# Substitutions in a nanobody modelled against a ribonuclease P protein

The starting design was a 121-residue nanobody (VHH), modelled with its three CDR loops against the ribonuclease P protein component of a Peptococcaceae bacterium. All structures and changes in binding described here were computed, and none was measured in the laboratory.

Target sequence: MGCFNILKKRRDFRKTYAGGKVVADGHLVIYYKANNLGISRFGFSVSKKVGCAVKRNKVRRILKEICRKNQEKFLNGRDYVIVSRPGIVGKSYQKVSEILLSNLRRLG

Starting nanobody sequence: QVQLVESGGRLVQTGGSLRLSCAASGDTDNILFIGWFRQAPGKEREFVAAINWLVDFTYYADSVAGRFTISRDNAKNTVALQMNSLKPEDTAIYYCAARLLTSRPGEYAYWGQGTQVTVSS

Residues are numbered sequentially along each chain, not by an antibody scheme. In CDR2, binder F57 lay against R10, F13, R14 and Y17 of a target helix, while Y59 contacted target R14 and A18. Binder N52 hydrogen-bonded to target Y31, L54 and V55 met target V83, and D56 formed a salt bridge with target K48. CDR1 reached target Y17, V22 and R85, and CDR3 covered target A18 to K21 and A24.

Each design was built on the baseline, the best design up to that point, and its substitutions were carried forward only if it became the new baseline.

## 1. W53A, R99K and G106S

With W53A, R99K and G106S, the predicted interface was far poorer than the baseline's, and no reliable pose emerged. Binder R99 had hydrogen-bonded to the backbone of target A18 and G20, an arrangement that lysine's single amino group may not reproduce. Binder W53 had no consistent target contact and G106 only grazed target A18, but either could have influenced loop shape.

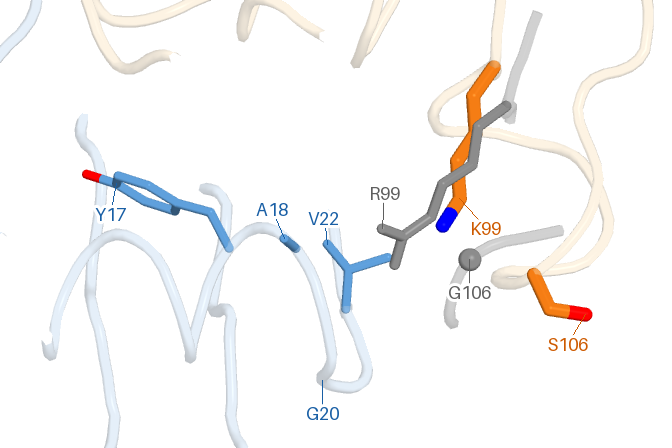
R99K and G106S near target Y17, A18, G20 and V22, with old side chains in gray, new ones in orange and target residues in blue. Here and below, any dashes link polar atoms that lie close in one sampled model; only those that persist from model to model count as bonds in the text.

## 2. F57L and Y59Q

The F57L/Y59Q design was predicted to bind far less avidly than the baseline and could not be placed with confidence. Both substitutions removed aromatic rings from the target helix, where binder F57 had spanned four residues and Y59 had covered R14 and A18. Leucine and glutamine probably offered too little flat surface.

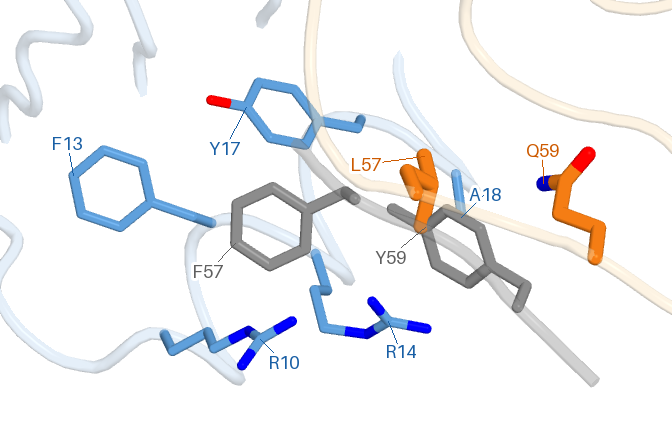
F57L and Y59Q beside target R10, F13, R14, Y17 and A18.

## 3. L32F, F57Q and T58V

L32F, F57Q and T58V were of interest for a large predicted loss of binding, which left the pose unresolved. Polar glutamine replaced the binder's ring against the helix, while a bulkier residue replaced L32 against target V22. Either change could have been responsible. Binder T58 had only brushed target R14.

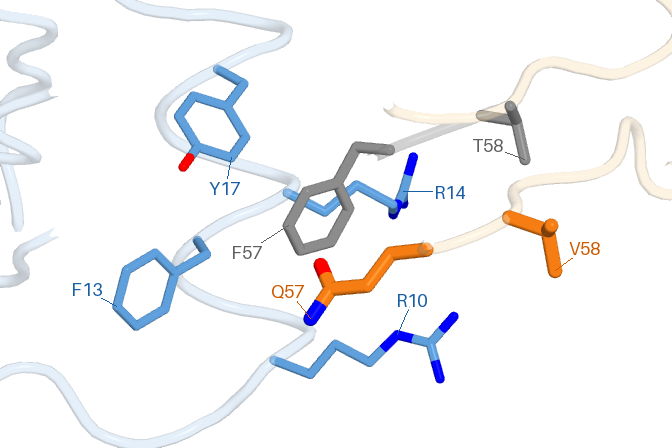
F57Q and T58V beside target R10, F13, R14 and Y17.

## 4. L32F and V55N

L32F with V55N appeared to leave predicted affinity much lower, with no dependable binding mode. Binder V55 had rested on target Y17 and V83, a largely nonpolar patch likely to suit an amide poorly. Phenylalanine may also have crowded target V22, although the two effects could not be separated.

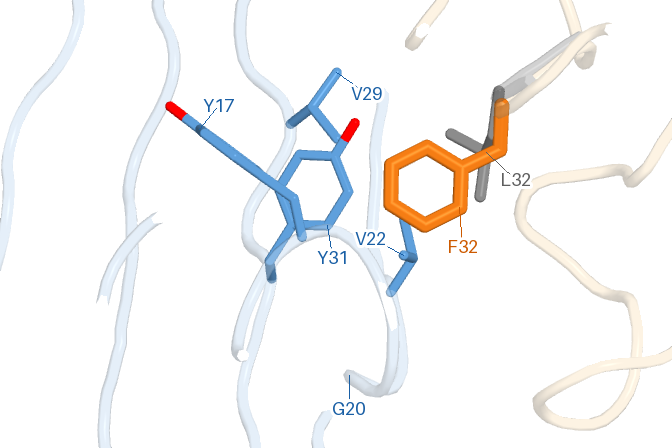
L32F, superimposed on the baseline pose, near target Y17, G20, V22, V29 and Y31.

## 5. L54G, F57V and L101I

The expected effect of L54G, F57V and L101I was much weaker binding, and the placement was uncertain. Glycine removed the side chain that had covered target V29 and V83, and valine shrank the one against the helix. These losses seemed likelier causes than the conservative exchange opposite target A24 at binder position 101.

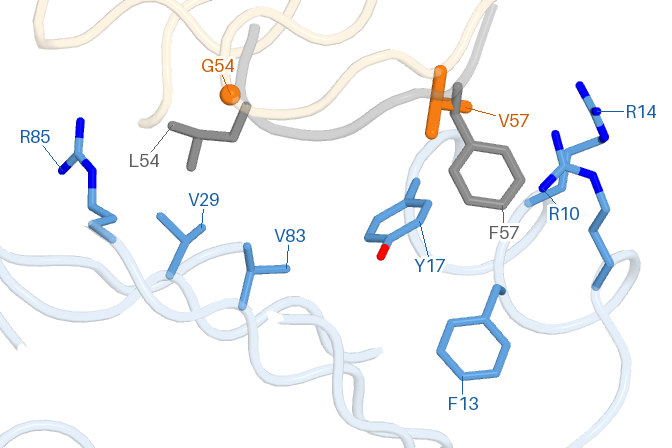
F57V and L54G, superimposed on the baseline pose, near target R10, F13, R14, Y17, V29, V83 and R85.

## 6. N52Y, L54I and V55S

For N52Y, L54I and V55S, the modelled interface fell far below the baseline's and lacked a well-defined pose. Tyrosine may have been too long to preserve the hydrogen bond from binder position 52 to target Y31. Isoleucine and serine also altered the shape and polarity of the two residues facing target V83.

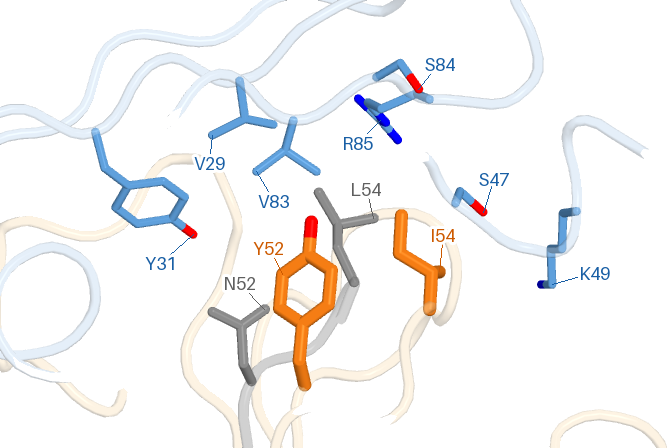
L54I and N52Y near target V29, Y31, S47, V83 and R85.

## 7. L32V and N52H

The L32V/N52H design was predicted to bind far more avidly and became the baseline. Binder H52 kept the hydrogen bond to target Y31 and added packing against target Y17, suggesting that a compact, polar ring suited this pair of tyrosines. The shorter V32 left target V22 and only skimmed Y31.

Neighboring contacts also shifted. Binder F33 reached target Y31, V55 moved from target Y17 toward S45, and L54 exchanged contact with target V29 for a backbone hydrogen bond to S47. Binder Y59 lost its hydrogen bond to target R14. The gain could not be assigned to either substitution alone.

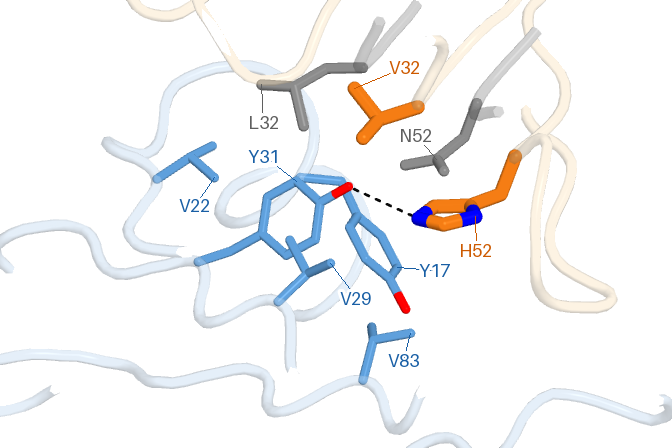
N52H and L32V near target Y17, V22, V29, Y31 and V83.

## 8. H52N and F57G

H52N and F57G were notable for sharply impairing predicted binding, with no credible pose remaining. The reversion removed the newly introduced ring against target Y17, and glycine removed the side chain spanning target R10 to Y17. Together they probably left this face of the helix poorly covered.

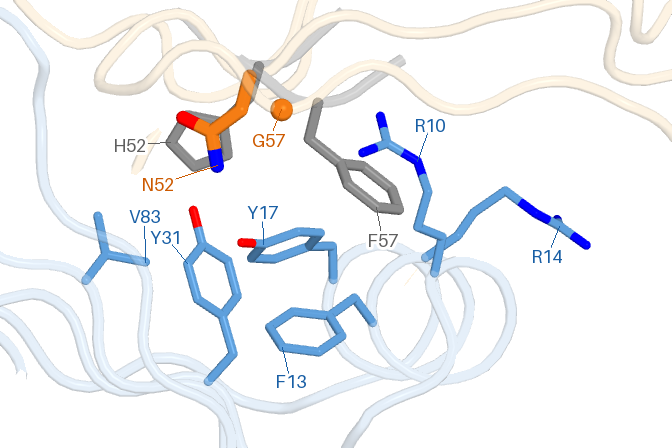
F57G and H52N near target R10, F13, R14, Y17, Y31 and V83.

## 9. F33Y and Y59S

F33Y with Y59S seemed to lower predicted affinity greatly, and the complex was not confidently modelled. Binder F33 had sat against target Y17 and Y31, where an added hydroxyl may have lacked room or a partner. Serine was probably too short to replace binder Y59 over target R14 and A18.

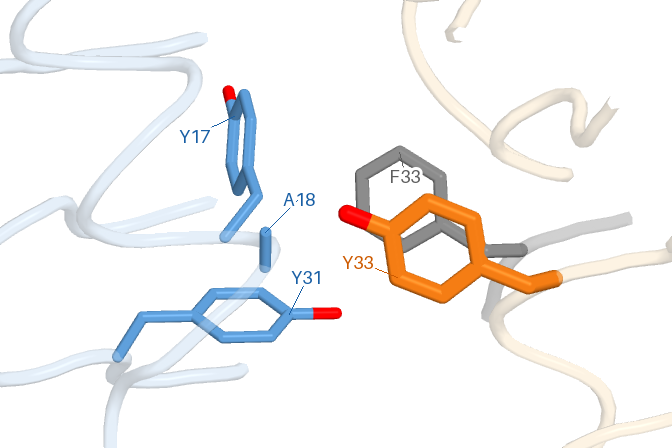
F33Y beside target Y17, A18 and Y31.

## 10. F57H and R99Y

The computed effect of F57H and R99Y was far weaker binding, without a settled pose. Histidine put a smaller, more polar ring against the target helix. Tyrosine removed the guanidinium group of binder R99, which in this baseline hydrogen-bonded to the backbone of target Y17 and G20. Either loss could have mattered.

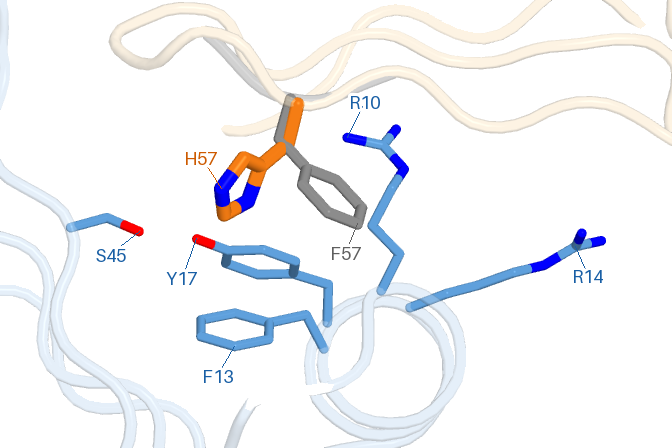
F57H, superimposed on the baseline pose, near target R10, F13, R14, Y17 and S45.

## 11. L54R, V55A and Y59F

With L54R, V55A and Y59F, the predicted interface was much worse and the binder's position was unclear. Arginine brought positive charge next to nonpolar target V83, on an already basic protein. Alanine reduced the side chain lying along target S45 to S47. Both looked more disruptive than removing the hydroxyl from binder Y59, though this was not tested separately.

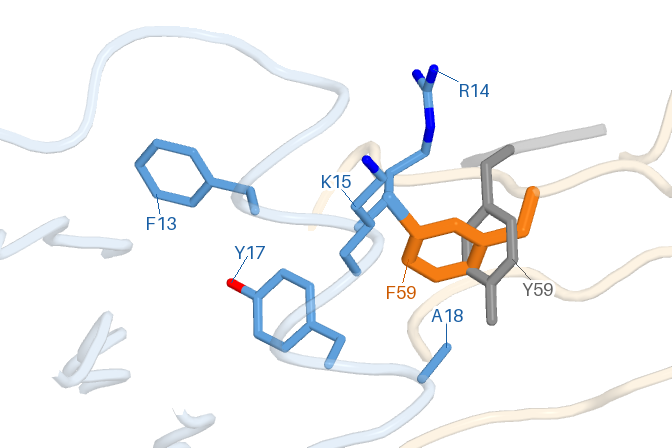
Y59F beside target F13, R14, K15, Y17 and A18.

## 12. L54I, F57H and L101W

The L54I/F57H/L101W design was expected to bind far less avidly and yielded no trustworthy pose. Tryptophan may have been too large for the place binder L101 occupied against target A24 and V29. L54I and F57H had each appeared in an earlier unfavorable combination and could also have disturbed packing on target V83 and the helix, respectively.

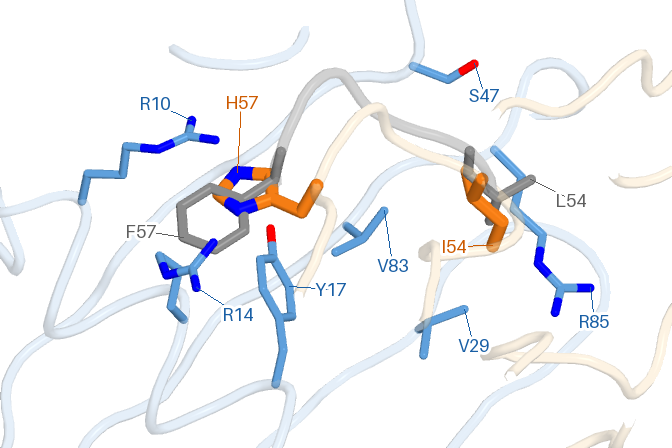
F57H and L54I near target R10, R14, Y17, V29, S47, V83 and R85.

## 13. D56W and P105T

D56W and P105T were of interest for improving predicted binding, and both entered the baseline. Binder D56, originally in a salt bridge, had by now almost lost contact with target K48. W56 packed against that lysine, plausibly along its aliphatic stem, and binder L54 gained a main-chain hydrogen bond with K48 in place of the one to S47.

Binder T105 touched only target G19, whereas proline had covered G19 to K21, and binder R72 came near the like-charged target K49. The contacts thus pointed toward the CDR2 change as the source of the gain, without isolating it.

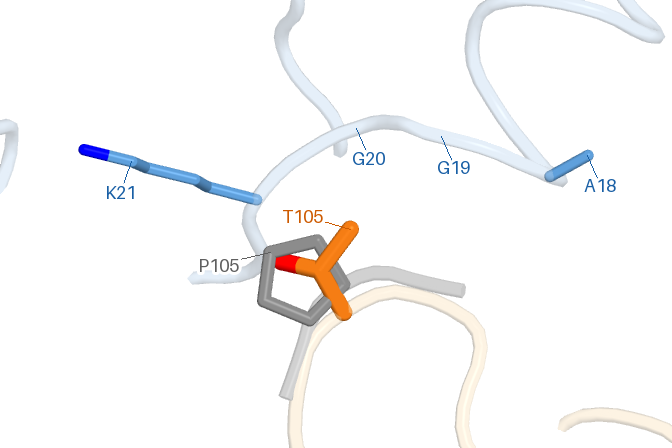
P105T beside target A18, G19, G20 and K21.

## 14. V55T and T105P

V55T with T105P appeared to leave modelled affinity far lower. Binder T55 contacted target V83 instead of S45 and V46, and binder Y60 lost a backbone hydrogen bond to target R14. The restored proline covered target G19 and G20. Exchanging a valine methyl for a hydroxyl may have unsettled CDR2, but the reversion could also have contributed.

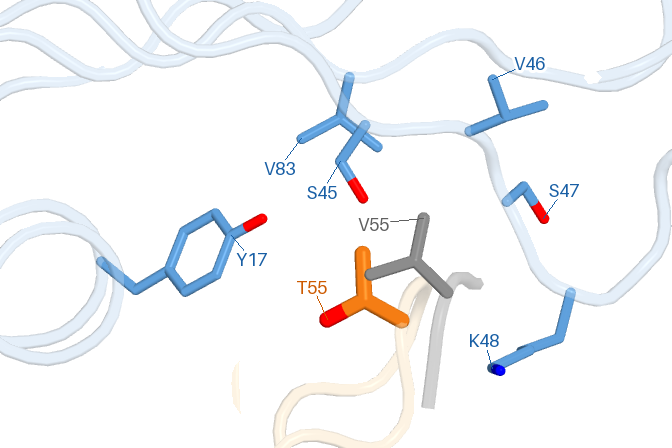
V55T near target Y17, S45, V46, S47, K48 and V83.

## 15. S103N and T105P

The predicted effect of S103N and T105P was much weaker binding. Neither residue at binder position 103 made a persistent target contact, and both residues at 105 touched target G19, so local contacts did not explain the result. Farther away, binder V55 shifted from target S45 and V46 to Y17, and T58 lost its backbone hydrogen bond to target R10.

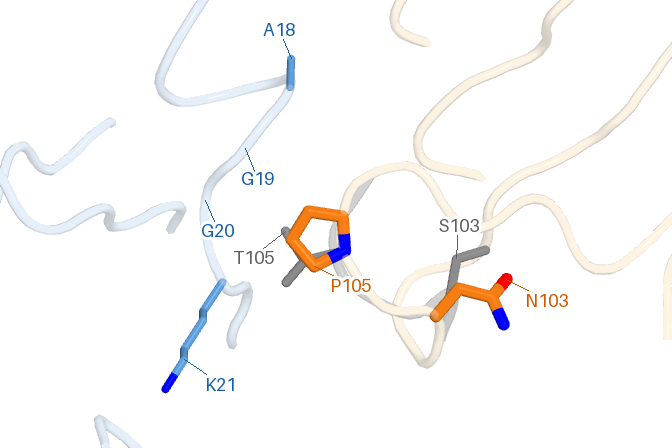
T105P and S103N beside target A18, G19, G20 and K21.

## 16. L101P, S103N and T105P

With L101P, S103N and T105P, the predicted interface was better than the baseline's, and all three were carried forward. This design differed from design 15 only by L101P, so that proline accounted for the turnaround in this background. Binder P101 packed on target V22 and A24, where leucine had touched V29, and its ring may have held CDR3 in a shape suited to the target strand.

Binder P105 met target K21, which N103 just grazed. Binder V32 reached target V29, H52 reached V83, and L54 switched its backbone hydrogen bond from target K48 back to S47. Binder W56 no longer packed on K48.

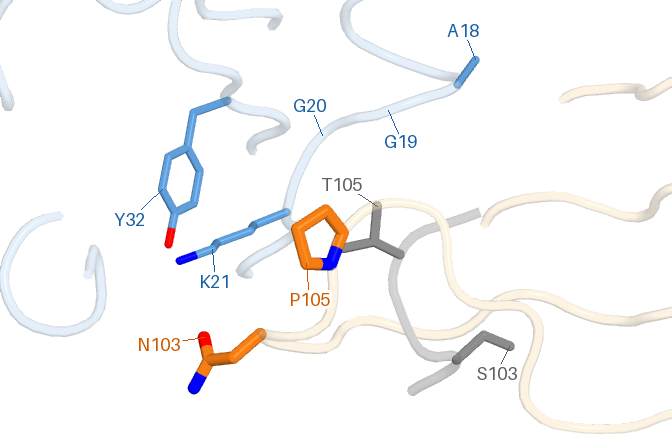
T105P and S103N near target A18, G19, G20, K21 and Y32.

## 17. L54H, F57W and T58S

The L54H/F57W/T58S design was predicted to bind far less avidly, and its pose was indeterminate. Tryptophan kept an aromatic ring against the helix but may have been too large, while histidine added polarity against target V83 and R85. Binder T58 had bonded to target R10 through the backbone, which serine could in principle preserve.

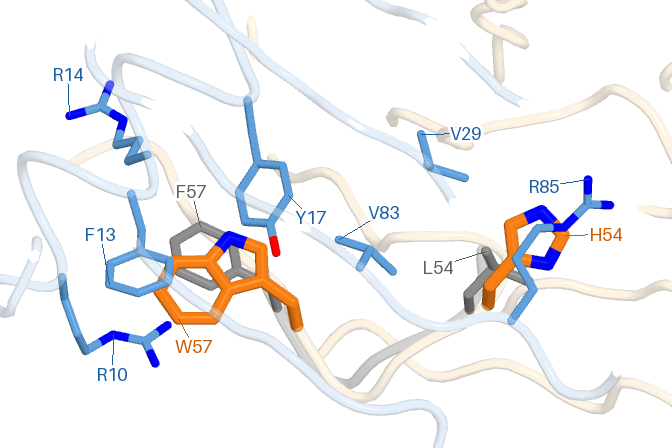
F57W and L54H near target R10, F13, R14, Y17, V29, V83 and R85.

## 18. Y59F and G106N

Y59F and G106N were notable for greatly impairing predicted binding. Binder F59 retained the packing on target R14 and A18. Binder N106 contacted target A18 but lacked the main-chain hydrogen bond that glycine had made with target G20. This suggested that the close approach of the two backbones favored glycine, although a role for the missing tyrosine hydroxyl was not excluded.

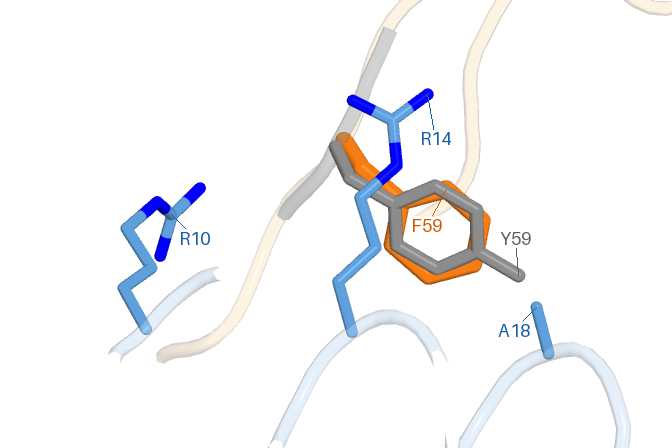
Y59F beside target R10, R14 and A18.

## 19. L54F, F57I and P105A

L54F, F57I and P105A seemed to reduce predicted affinity greatly. Binder I57 kept target R14 and Y17 but lost R10 and F13. Binder F54 lay against target S47 and R85 instead of V83, and A105 touched target G19 instead of K21. Binder F33, H52 and V55 each lost a contact as well. New hydrogen bonds to target R14 and K48 apparently did not offset the reduced packing.

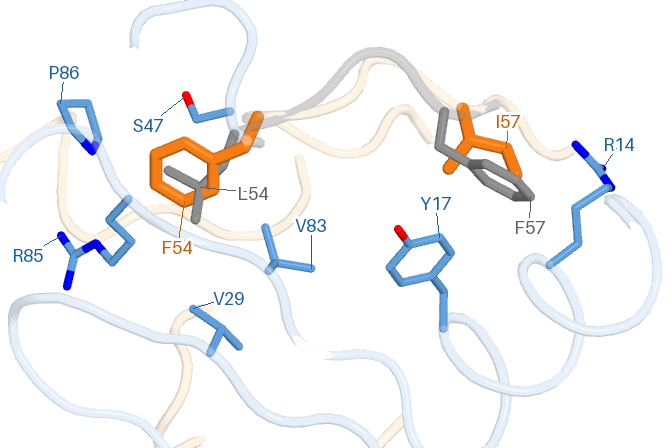
L54F and F57I near target R14, Y17, V29, S47, V83 and R85.

## The resulting design and what the target favors

Design 16 was the best overall, with a confidently modelled interface and far better predicted binding than the starting nanobody. It carried L32V, N52H, D56W, L101P and S103N, with position 105 returned to proline.

Final nanobody sequence: QVQLVESGGRLVQTGGSLRLSCAASGDTDNIVFIGWFRQAPGKEREFVAAIHWLVWFTYYADSVAGRFTISRDNAKNTVALQMNSLKPEDTAIYYCAARLPTNRPGEYAYWGQGTQVTVSS

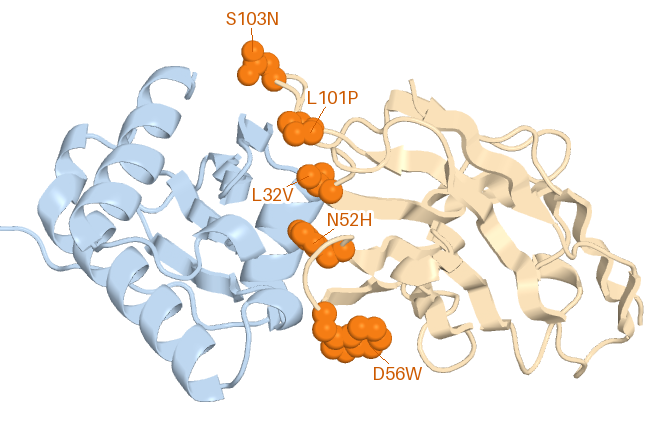
The final complex, with the target in pale blue, the binder in pale orange and side chains that differ from the start as orange spheres.

Because substitutions came in groups, most preferences at single positions remained inferences. The predictions favored aromatic cover of the target helix, with binder F57 across R10, F13, R14 and Y17, and binder Y59 over R14 and A18. Every design that replaced F57 fared far worse, whether the replacement was smaller, larger or more polar. Target Y17 and Y31 were best served by binder F33 and by a compact, hydrogen-bonding ring at position 52.

Against the target's strands and adjoining loops, the predictions favored modest nonpolar side chains: binder V32 on V29, L54 on V83 and R85, V55 along S45 to S47, and P101 on V22 and A24. The target backbone from Y17 to G20 suited the hydrogen-bond donors of binder R99 and the close approach of G106. Binder W56 and N103 made little contact in the final model, so their value was less clear.

The predictions argued against replacing binder F57, R99 or G106, adding bulk at positions 32 or 101, and placing polar, charged or very small residues at 54 or 55. Although the target is rich in lysine and arginine, the favored interface rested on close packing and backbone hydrogen bonds, with no salt bridge.